Fitting an antibody to an acidic, partly oily site on a Bacillus protein

A surface that mixes carboxylates with hydrophobic side chains poses an awkward chemical problem. Covering the oily parts releases water favorably, but covering the acids strips away water they would rather keep. The target here, a DUF2283 domain-containing protein from Bacillus, presents such a surface, with glutamates and an aspartate set among leucines, tyrosines and a proline.

The target sequence is: MYAQNGAHNNSFRYNYDSDFDILYLFIGPPELSYEDELEPNIFLRYSEENEELKGALIMNYKYFDTKELKRKLPLHVDFNKINKDIFTSKKADSN

The binder is an antibody Fv, with these starting heavy and light chains: VH: QVQLQQPGSELVRPGASVKLSCKASGYSSNYYFMHWVKQRPGQGLEWIGNIIPATGFTNYNEKFKRKATLTVDTSSNTAYMELSSLTSEDSAVYFCTVDPKGYWGQGTSVTVSS VL: DVVMTQTPLSLPVSLGDQASISCRSSQSLVSESQLRHFHWYLQKPGQSPKLLIYKVSDRASGVPDRFSGSGSGTDFTLKISRVEAEDLGVYFCSQLIRLRRTFGGGTKLEIK

The two are predicted to dock like this:
Amino acid sequence: MYAQNGAHNNSFRYNYDSDFDILYLFIGPPELSYEDELEPNIFLRYSEENEELKGALIMNYKYFDTKELKRKLPLHVDFNKINKDIFTSKKADSN
Amino acid sequence: QVQLQQPGSELVRPGASVKLSCKASGYSSNYYFMHWVKQRPGQGLEWIGNIIPATGFTNYNEKFKRKATLTVDTSSNTAYMELSSLTSEDSAVYFCTVDPKGYWGQGTSVTVSS
Amino acid sequence: DVVMTQTPLSLPVSLGDQASISCRSSQSLVSESQLRHFHWYLQKPGQSPKLLIYKVSDRASGVPDRFSGSGSGTDFTLKISRVEAEDLGVYFCSQLIRLRRTFGGGTKLEIK
């Protein structure tokens, strides 16, 4: 049984694919979802069951300005925390 | 079960403003898109705009940008649309709708009359 | 932005006839996510619109199999194989692209 992150942290889980430079953002527990293009390199994820927003997918992530992402995405995401997790320990992948 | 509750009618004078409510229930989160739609008598459906209650993020049809303002009170799970500077052209039924699979409010009939 | 053009505006029929309603989009719907948000609604007098067909061709719950939807790109069609009295009303197509939903102008299905 899957429990939501909730009380003390941001409401999002993330996964970063360093081979392809893709940031995946997830809201709530895993469920069948689909993507819809918001603009080049930015996709929103939606529940197949109820059409609620379930996250985002950002390609070429390391080249985006986080202020730009916060403005464009209909999500509340702490990109500074995510970038510390991703890039502080993975210098070899950041070209 | 998702439900959207709207008041039945509003009678207003030209030049005034009106604030229409849509109370949502039955959702597991506030990450849905609530759309507002206008229908004048004998006319089609016009999309006014939408809002995401969780973030307050809005999109507007350009035709309605200076007419309608969409807001949400997250504590009561109630969305609002304010229509300003009312004219007879604003007399219509206004619907709120979420997820086209049958979740429409019953609509609020606005009559602008001197 | 995207304009949805329905034809005909009025479609008089006799009960038991076949009926066909066309919807043309000013922008091609090519991705699966774009087609996923193409819907047909039926609005009966005094009622809110009701979902009839979603994802171009999938019938909503309780919709009889005499209703079928099809199409791709810019051209979409709703067909009714045998019109019944409860099918009368105004039909709308709708799409969602880049978070913006638009509707066709409507087709009134009525008795001739």

Numbering runs sequentially along each chain and follows no antibody scheme. All structures and outcomes here come from computational prediction, so real binding may differ.

At the start, heavy-chain Y31 rests against target I27 and L53, while heavy-chain I52, T55 and F57 gather around target P74. Light-chain S33, R36 and H37 surround target Y34 and the nearby acids, and light-chain L99 meets target L38 and L44. Each round makes one or more substitutions in the baseline, the best design so far.

Round 1 makes light-chain H37K, in CDR-L1, and it scores above the starting design. The histidine lies against target Y34 and hydrogen bonds to both Y34 and E51. Lysine gives up those bonds, keeps the packing and forms a salt bridge with target D36. A flexible, reliably positive side chain probably suits this acidic patch better than a mostly neutral ring. H37K joins the baseline.

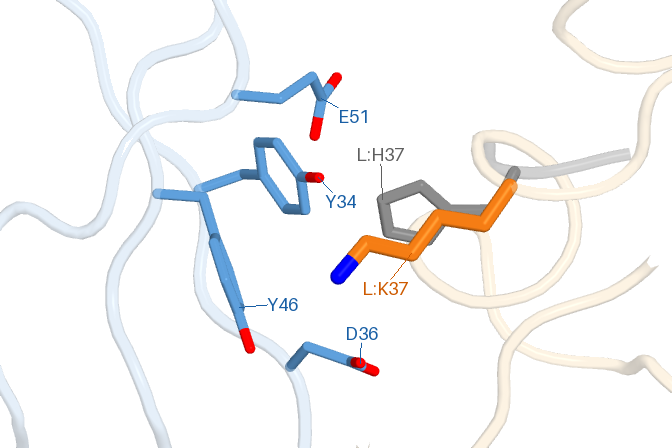
Light-chain H37K near target Y34, D36, Y46 and E51, with the old side chain in gray, the new one in orange and target residues in blue. Throughout, dashed lines are the polar contacts of just the one model drawn; the description keeps to bonds found in a majority of the models.

Round 2 tries light-chain R98N, in CDR-L3, which is predicted to destabilize the complex severely. The arginine leans on target L38, whereas the asparagine variant has no dependable predicted pose, leaving no new contacts to explain the drop. Arginine stays.

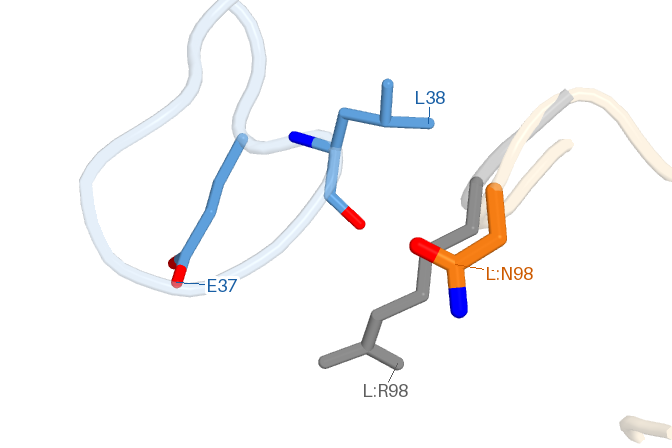
Light-chain R98N near target E37 and L38, with the variant overlaid on the earlier design's pose.

In round 3, light-chain I97L scores about level with the baseline. Neither isomer makes lasting contact with the target from this CDR-L3 position, so moving a methyl branch plausibly matters little. The substitution is not kept.

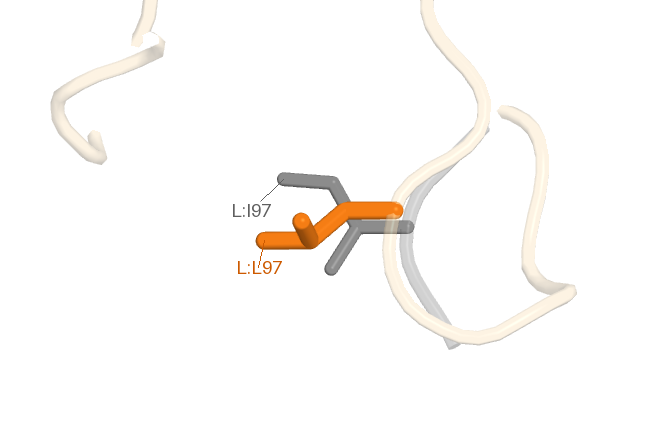
Light-chain I97L, with no target residue close enough to draw.

Round 4 combines heavy-chain G56S with light-chain I97L and R98N, and the set underperforms in silico. The first two positions stay clear of the target. N98 loses the arginine's packing on target L38 and only grazes E37, while light-chain R36 switches its salt bridge from target E51, its partner in the baseline, to E48. Looser CDR-L3 packing may contribute, and the baseline stands.

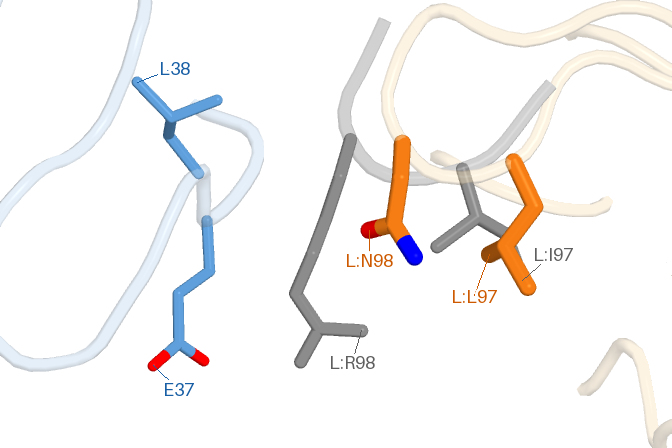
Light-chain R98N and I97L beside target E37 and L38.

Round 5 takes heavy-chain G56S alone, and predicted affinity is essentially unchanged. Neither glycine nor serine engages the target from this spot in CDR-H2, which appears to have room for a small side chain but no use for one. Glycine remains.

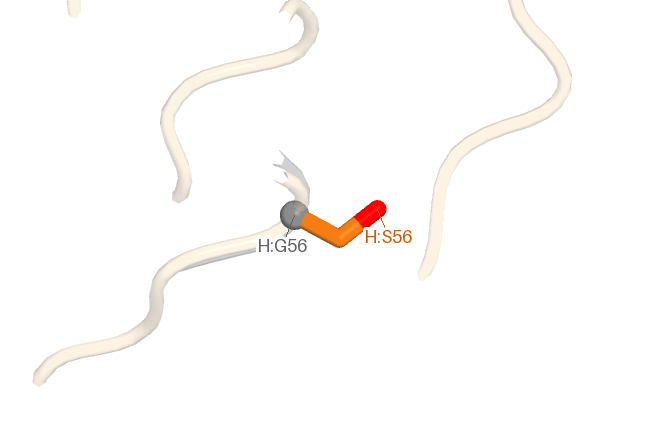
Heavy-chain G56S, with no target residue near enough to show.

Round 6 brings together heavy-chain I52L and G56S with light-chain R98N, a combination expected to enhance affinity. The substituted positions keep their roles: L52 in CDR-H2 sits on target P74, S56 has no steady partner, and N98 rests on target L38. The contact changes lie in CDR-H1. Heavy-chain Y31 and Y32 gain packing against target E52, and Y32 hydrogen bonds to the backbone of target N50, while heavy-chain F33 leaves target Y46.

Leucine's different branching may let the heavy chain settle more snugly, since the other two substitutions bring no benefit in earlier rounds. But I52L is not tested alone, so the credit belongs to the group. All three enter the baseline.

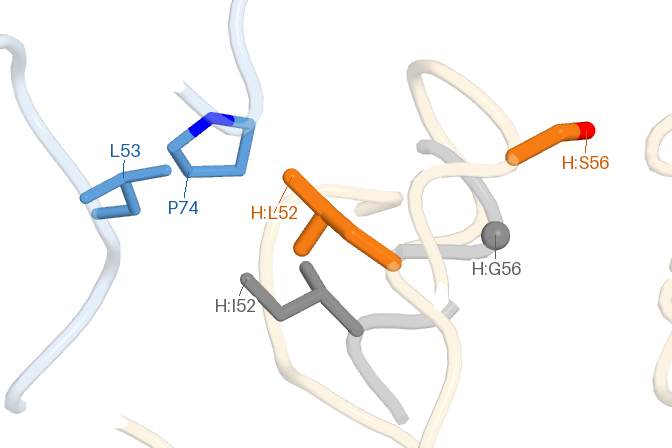
Heavy-chain I52L and G56S with target L53 and P74.

Round 7 introduces heavy-chain T55H, in CDR-H2, and scores below the new baseline. Threonine nestles against target P74, L75 and H76, hydrogen bonding to the P74 backbone and, through its own backbone, to H76. Histidine retains only the packing on L75 and H76. Its ring is probably too bulky for the close approach those bonds require, so threonine stays.

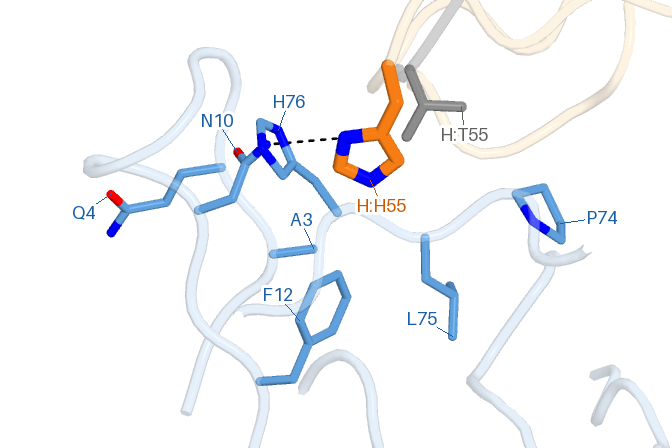
Heavy-chain T55H among target residues including P74, L75 and H76.

In round 8, heavy-chain Y27R, Y31E and L52F together are expected to reduce affinity sharply. Position 27, in CDR-H1, has no steady contact either way. E31 preserves the backbone hydrogen bond to target L53 and still meets E52, but loses the tyrosine's packing on I27 and L53. F52 reaches target L53 as well as P74, and the antibody shifts. Replacing an aromatic ring with an acid beside a target glutamate is a likely cost. None is kept.

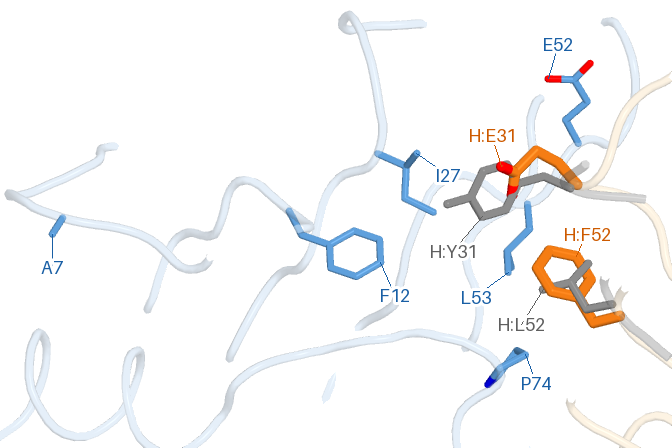
Heavy-chain Y31E and L52F with target residues including I27, E52, L53 and P74.

Round 9 makes heavy-chain Y31L, L52Y and F57Y, which perform on a par with the baseline in silico. L31 touches target H8 and E52 but lets go of I27 and L53. In CDR-H2, Y52 adds packing on target L53, and Y57 adds a hydrogen bond to the backbone of target K72. Elsewhere, light-chain S33 and N98 gain hydrogen bonds to the target backbone, while heavy-chain S29 loses its bond to target E52 and light-chain K55 its salt bridge to target E51. Gains and losses seem to cancel, and the baseline is retained.

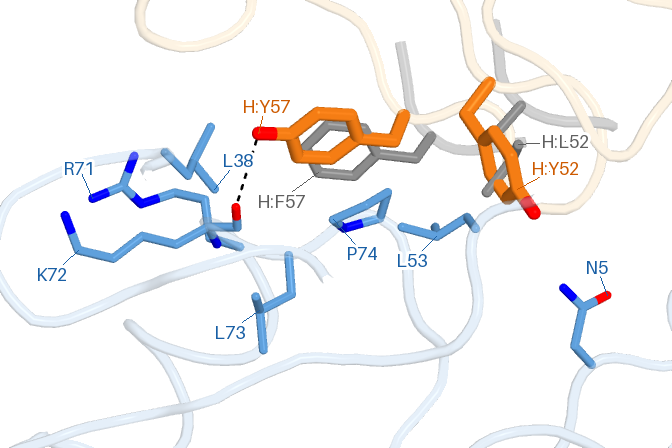
Heavy-chain F57Y and L52Y near target residues including L53, K72, L73 and P74.

Round 10 pairs heavy-chain S29R with light-chain Q34P and N98D, and scores far below the baseline. R29 turns a hydrogen bond with target E52 into a salt bridge, P34 skims target D36 as the glutamine does, and D98 nearly loses target L38. The antibody moves, breaking light-chain K37's bridge to target D36, heavy-chain Y31's packing on target E52 and heavy-chain Y32's bond to target N50. The new ion pair apparently cannot pay for that disruption, and the set is dropped.

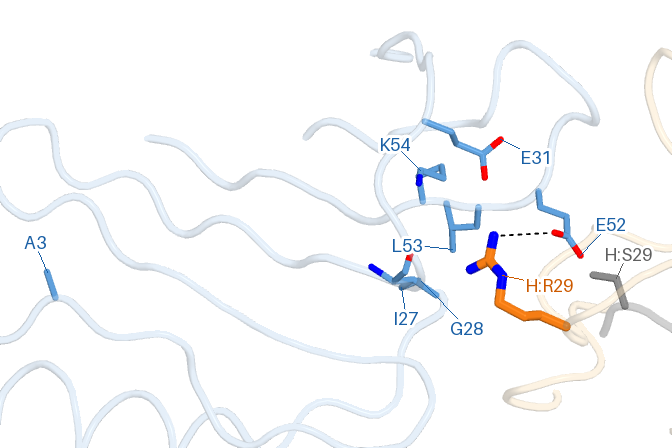
Heavy-chain S29R with target residues including E31, E52, L53 and K54.

In round 11, heavy-chain Y31W and Y32F plus light-chain L99I are predicted to destabilize the complex greatly. W31 holds target I27 and L53 but not E52. F32, lacking a hydroxyl, loses the hydrogen bond to the target N50 backbone. I99 only brushes target L38, L44 and Y46, where leucine packs against the first two, and the pose changes. Even conservative swaps seem able to spoil a close fit, though their separate costs are unknown. None carries forward.

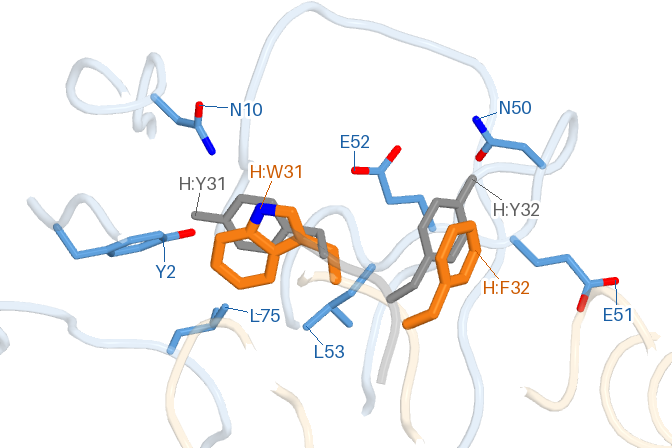
Heavy-chain Y31W and Y32F beside target residues including N50, E51, E52 and L53.

Round 12 tests light-chain E32S, in CDR-L1, with no appreciable change in predicted affinity. Removing a negative charge might seem useful against an acidic target, but neither residue makes a sustained contact, which may be why it does so little. Glutamate stays.

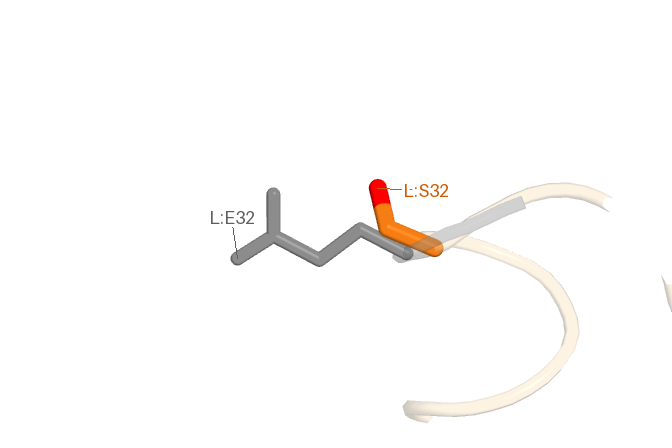
Light-chain E32S, with no target residue within drawing range.

Round 13 makes heavy-chain A54S and F57I with light-chain L99F, and underperforms badly in silico. In the baseline, A54 lightly touches target H76, F57 covers target K72, L73 and P74, and L99 fits against target L38 and L44. The variant cannot be placed reliably and is discarded. Shrinking one hydrophobic contact while enlarging another could upset both, but that is conjecture.

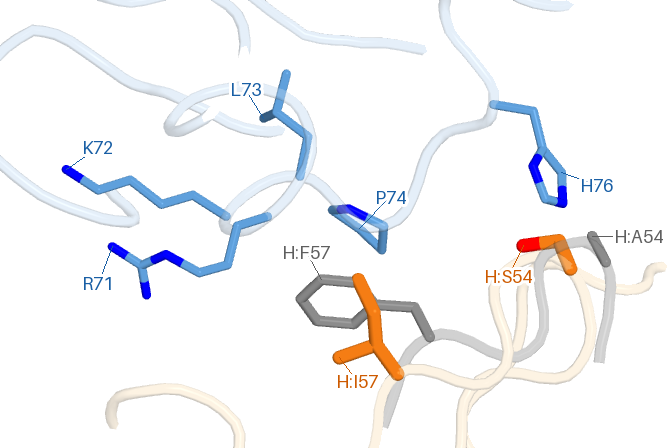
Heavy-chain F57I and A54S with target R71, K72, L73, P74 and H76.

In round 14, heavy-chain Y31W and Y32L with light-chain R36A score far below the baseline. W31 again loses target E52, while L32 keeps E52 but gives up target E51 and the bond to N50. In CDR-L1, alanine loses both the arginine's packing on target Y34 and its salt bridge to E51. Both chains thus loosen their hold on the same acidic loop, a plausible cause of the decline. The baseline holds.

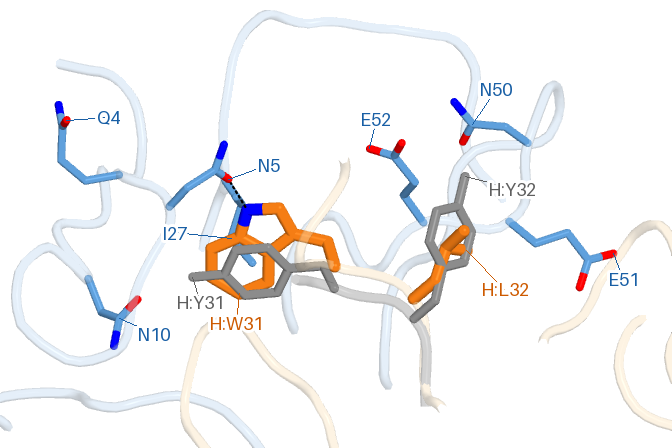
Heavy-chain Y31W and Y32L near target residues including I27, N50, E51 and E52.

Round 15 combines heavy-chain S29L with light-chain N98R and L99S, and is expected to reduce affinity substantially. L29 cannot make serine's hydrogen bond to target E52, and heavy-chain Y32 loses its bond to target N50. The restored R98 still lies on target L38, but S99 scarcely reaches L38 and L44. An oily group at a polar contact and a small polar group at an oily one both look like mismatches. The set is not adopted.

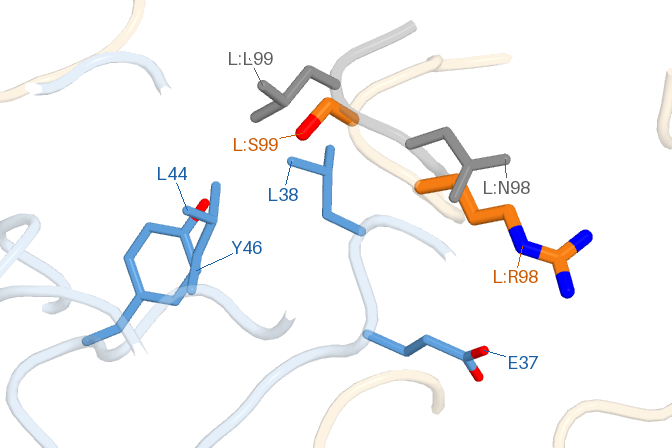
Light-chain N98R and L99S with target E37, L38, L44 and Y46.

Round 16 tries heavy-chain S28I and S29K with light-chain Q34R, and the predicted complex is strongly destabilized. Beforehand, S28 has no steady partner, S29 hydrogen bonds to target E52, and Q34 just reaches target D36. No trustworthy pose emerges afterward, so contacts cannot explain the result. Extra positive charge is apparently no guarantee at an acidic site, and the baseline is unchanged.

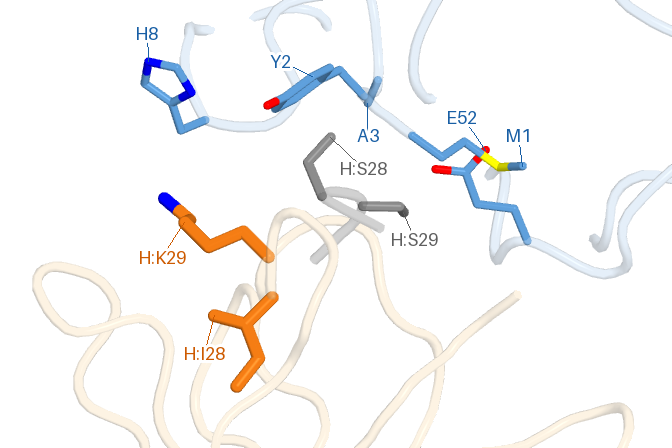
Heavy-chain S29K and S28I overlaid on the earlier design's pose, near target residues including H8 and E52.

In round 17, light-chain R36Q alone scores far below the baseline. Arginine lies along target Y34 and pairs with E51, whereas the shorter, neutral glutamine has no salt bridge and hardly meets Y34. This single substitution isolates the position and suggests that its reach, its charge or both matter, consistent with round 14. Arginine is kept.

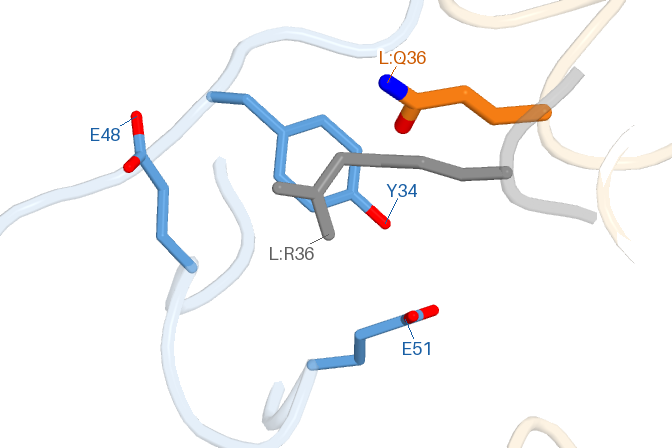
Light-chain R36Q with target Y34, E48 and E51.

Round 18 makes heavy-chain L52Q and F57Y with light-chain R36H, and underperforms by a wide margin in silico. In the baseline, L52 and F57 flank target P74, and R36 engages target Y34 and E51. The variant's placement is too uncertain to read. A polar amide beside the proline and the loss of arginine are reasonable suspects, while F57Y is tolerated in the different company of round 9. None is retained.

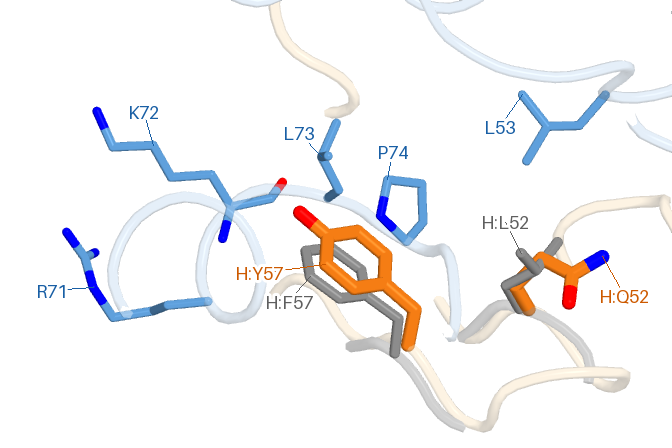
Heavy-chain F57Y and L52Q overlaid on the earlier design's pose, with target L53, R71, K72, L73 and P74.

The best design overall is the one from round 6, carrying heavy-chain I52L and G56S and light-chain H37K and R98N. It scores far above the start, and its interface is predicted with moderate confidence.

Its sequences are: VH: QVQLQQPGSELVRPGASVKLSCKASGYSSNYYFMHWVKQRPGQGLEWIGNILPATSFTNYNEKFKRKATLTVDTSSNTAYMELSSLTSEDSAVYFCTVDPKGYWGQGTSVTVSS VL: DVVMTQTPLSLPVSLGDQASISCRSSQSLVSESQLRKFHWYLQKPGQSPKLLIYKVSDRASGVPDRFSGSGSGTDFTLKISRVEAEDLGVYFCSQLINLRRTFGGGTKLEIK

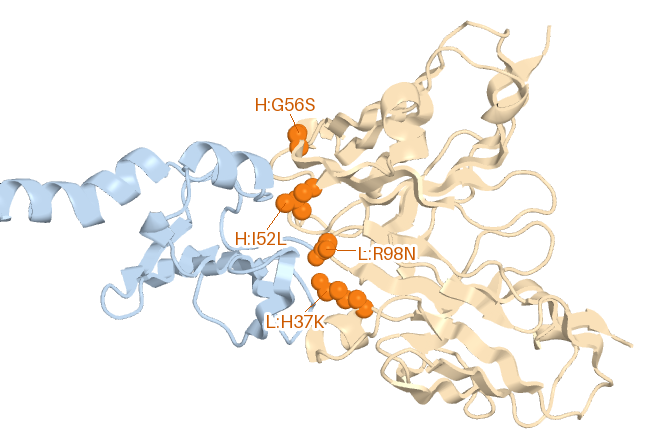
The whole final complex, with the target in pale blue, the binder in pale orange and side chains that differ from the start as orange spheres.

For this target, the predictions favor long, positive side chains placed where they can both lie against target Y34 and reach an acid: light-chain K37 for target D36 and light-chain R36 for target E51. They also favor compact, hydrogen-bonding threonine over histidine at heavy-chain 55, against target P74 to H76. These preferences rest on single substitutions and are the clearest.

Combined substitutions suggest the rest. Target L38 and L44 appear to want leucine at light-chain 99, and target P74 suits hydrophobic or aromatic neighbors such as heavy-chain L52 and F57. Along the target loop from N50 to L53, the favored pattern is a small hydroxyl at heavy-chain 29, a nonpolar packing surface such as tyrosine's at 31, and a tyrosine at 32 that bonds to the backbone.

The predictions argue against shortening or neutralizing light-chain R36, reshaping light-chain L99, putting new acids at the interface, or adding positive charge without regard to fit. Isolated changes at positions that do not touch the target are expected to offer little.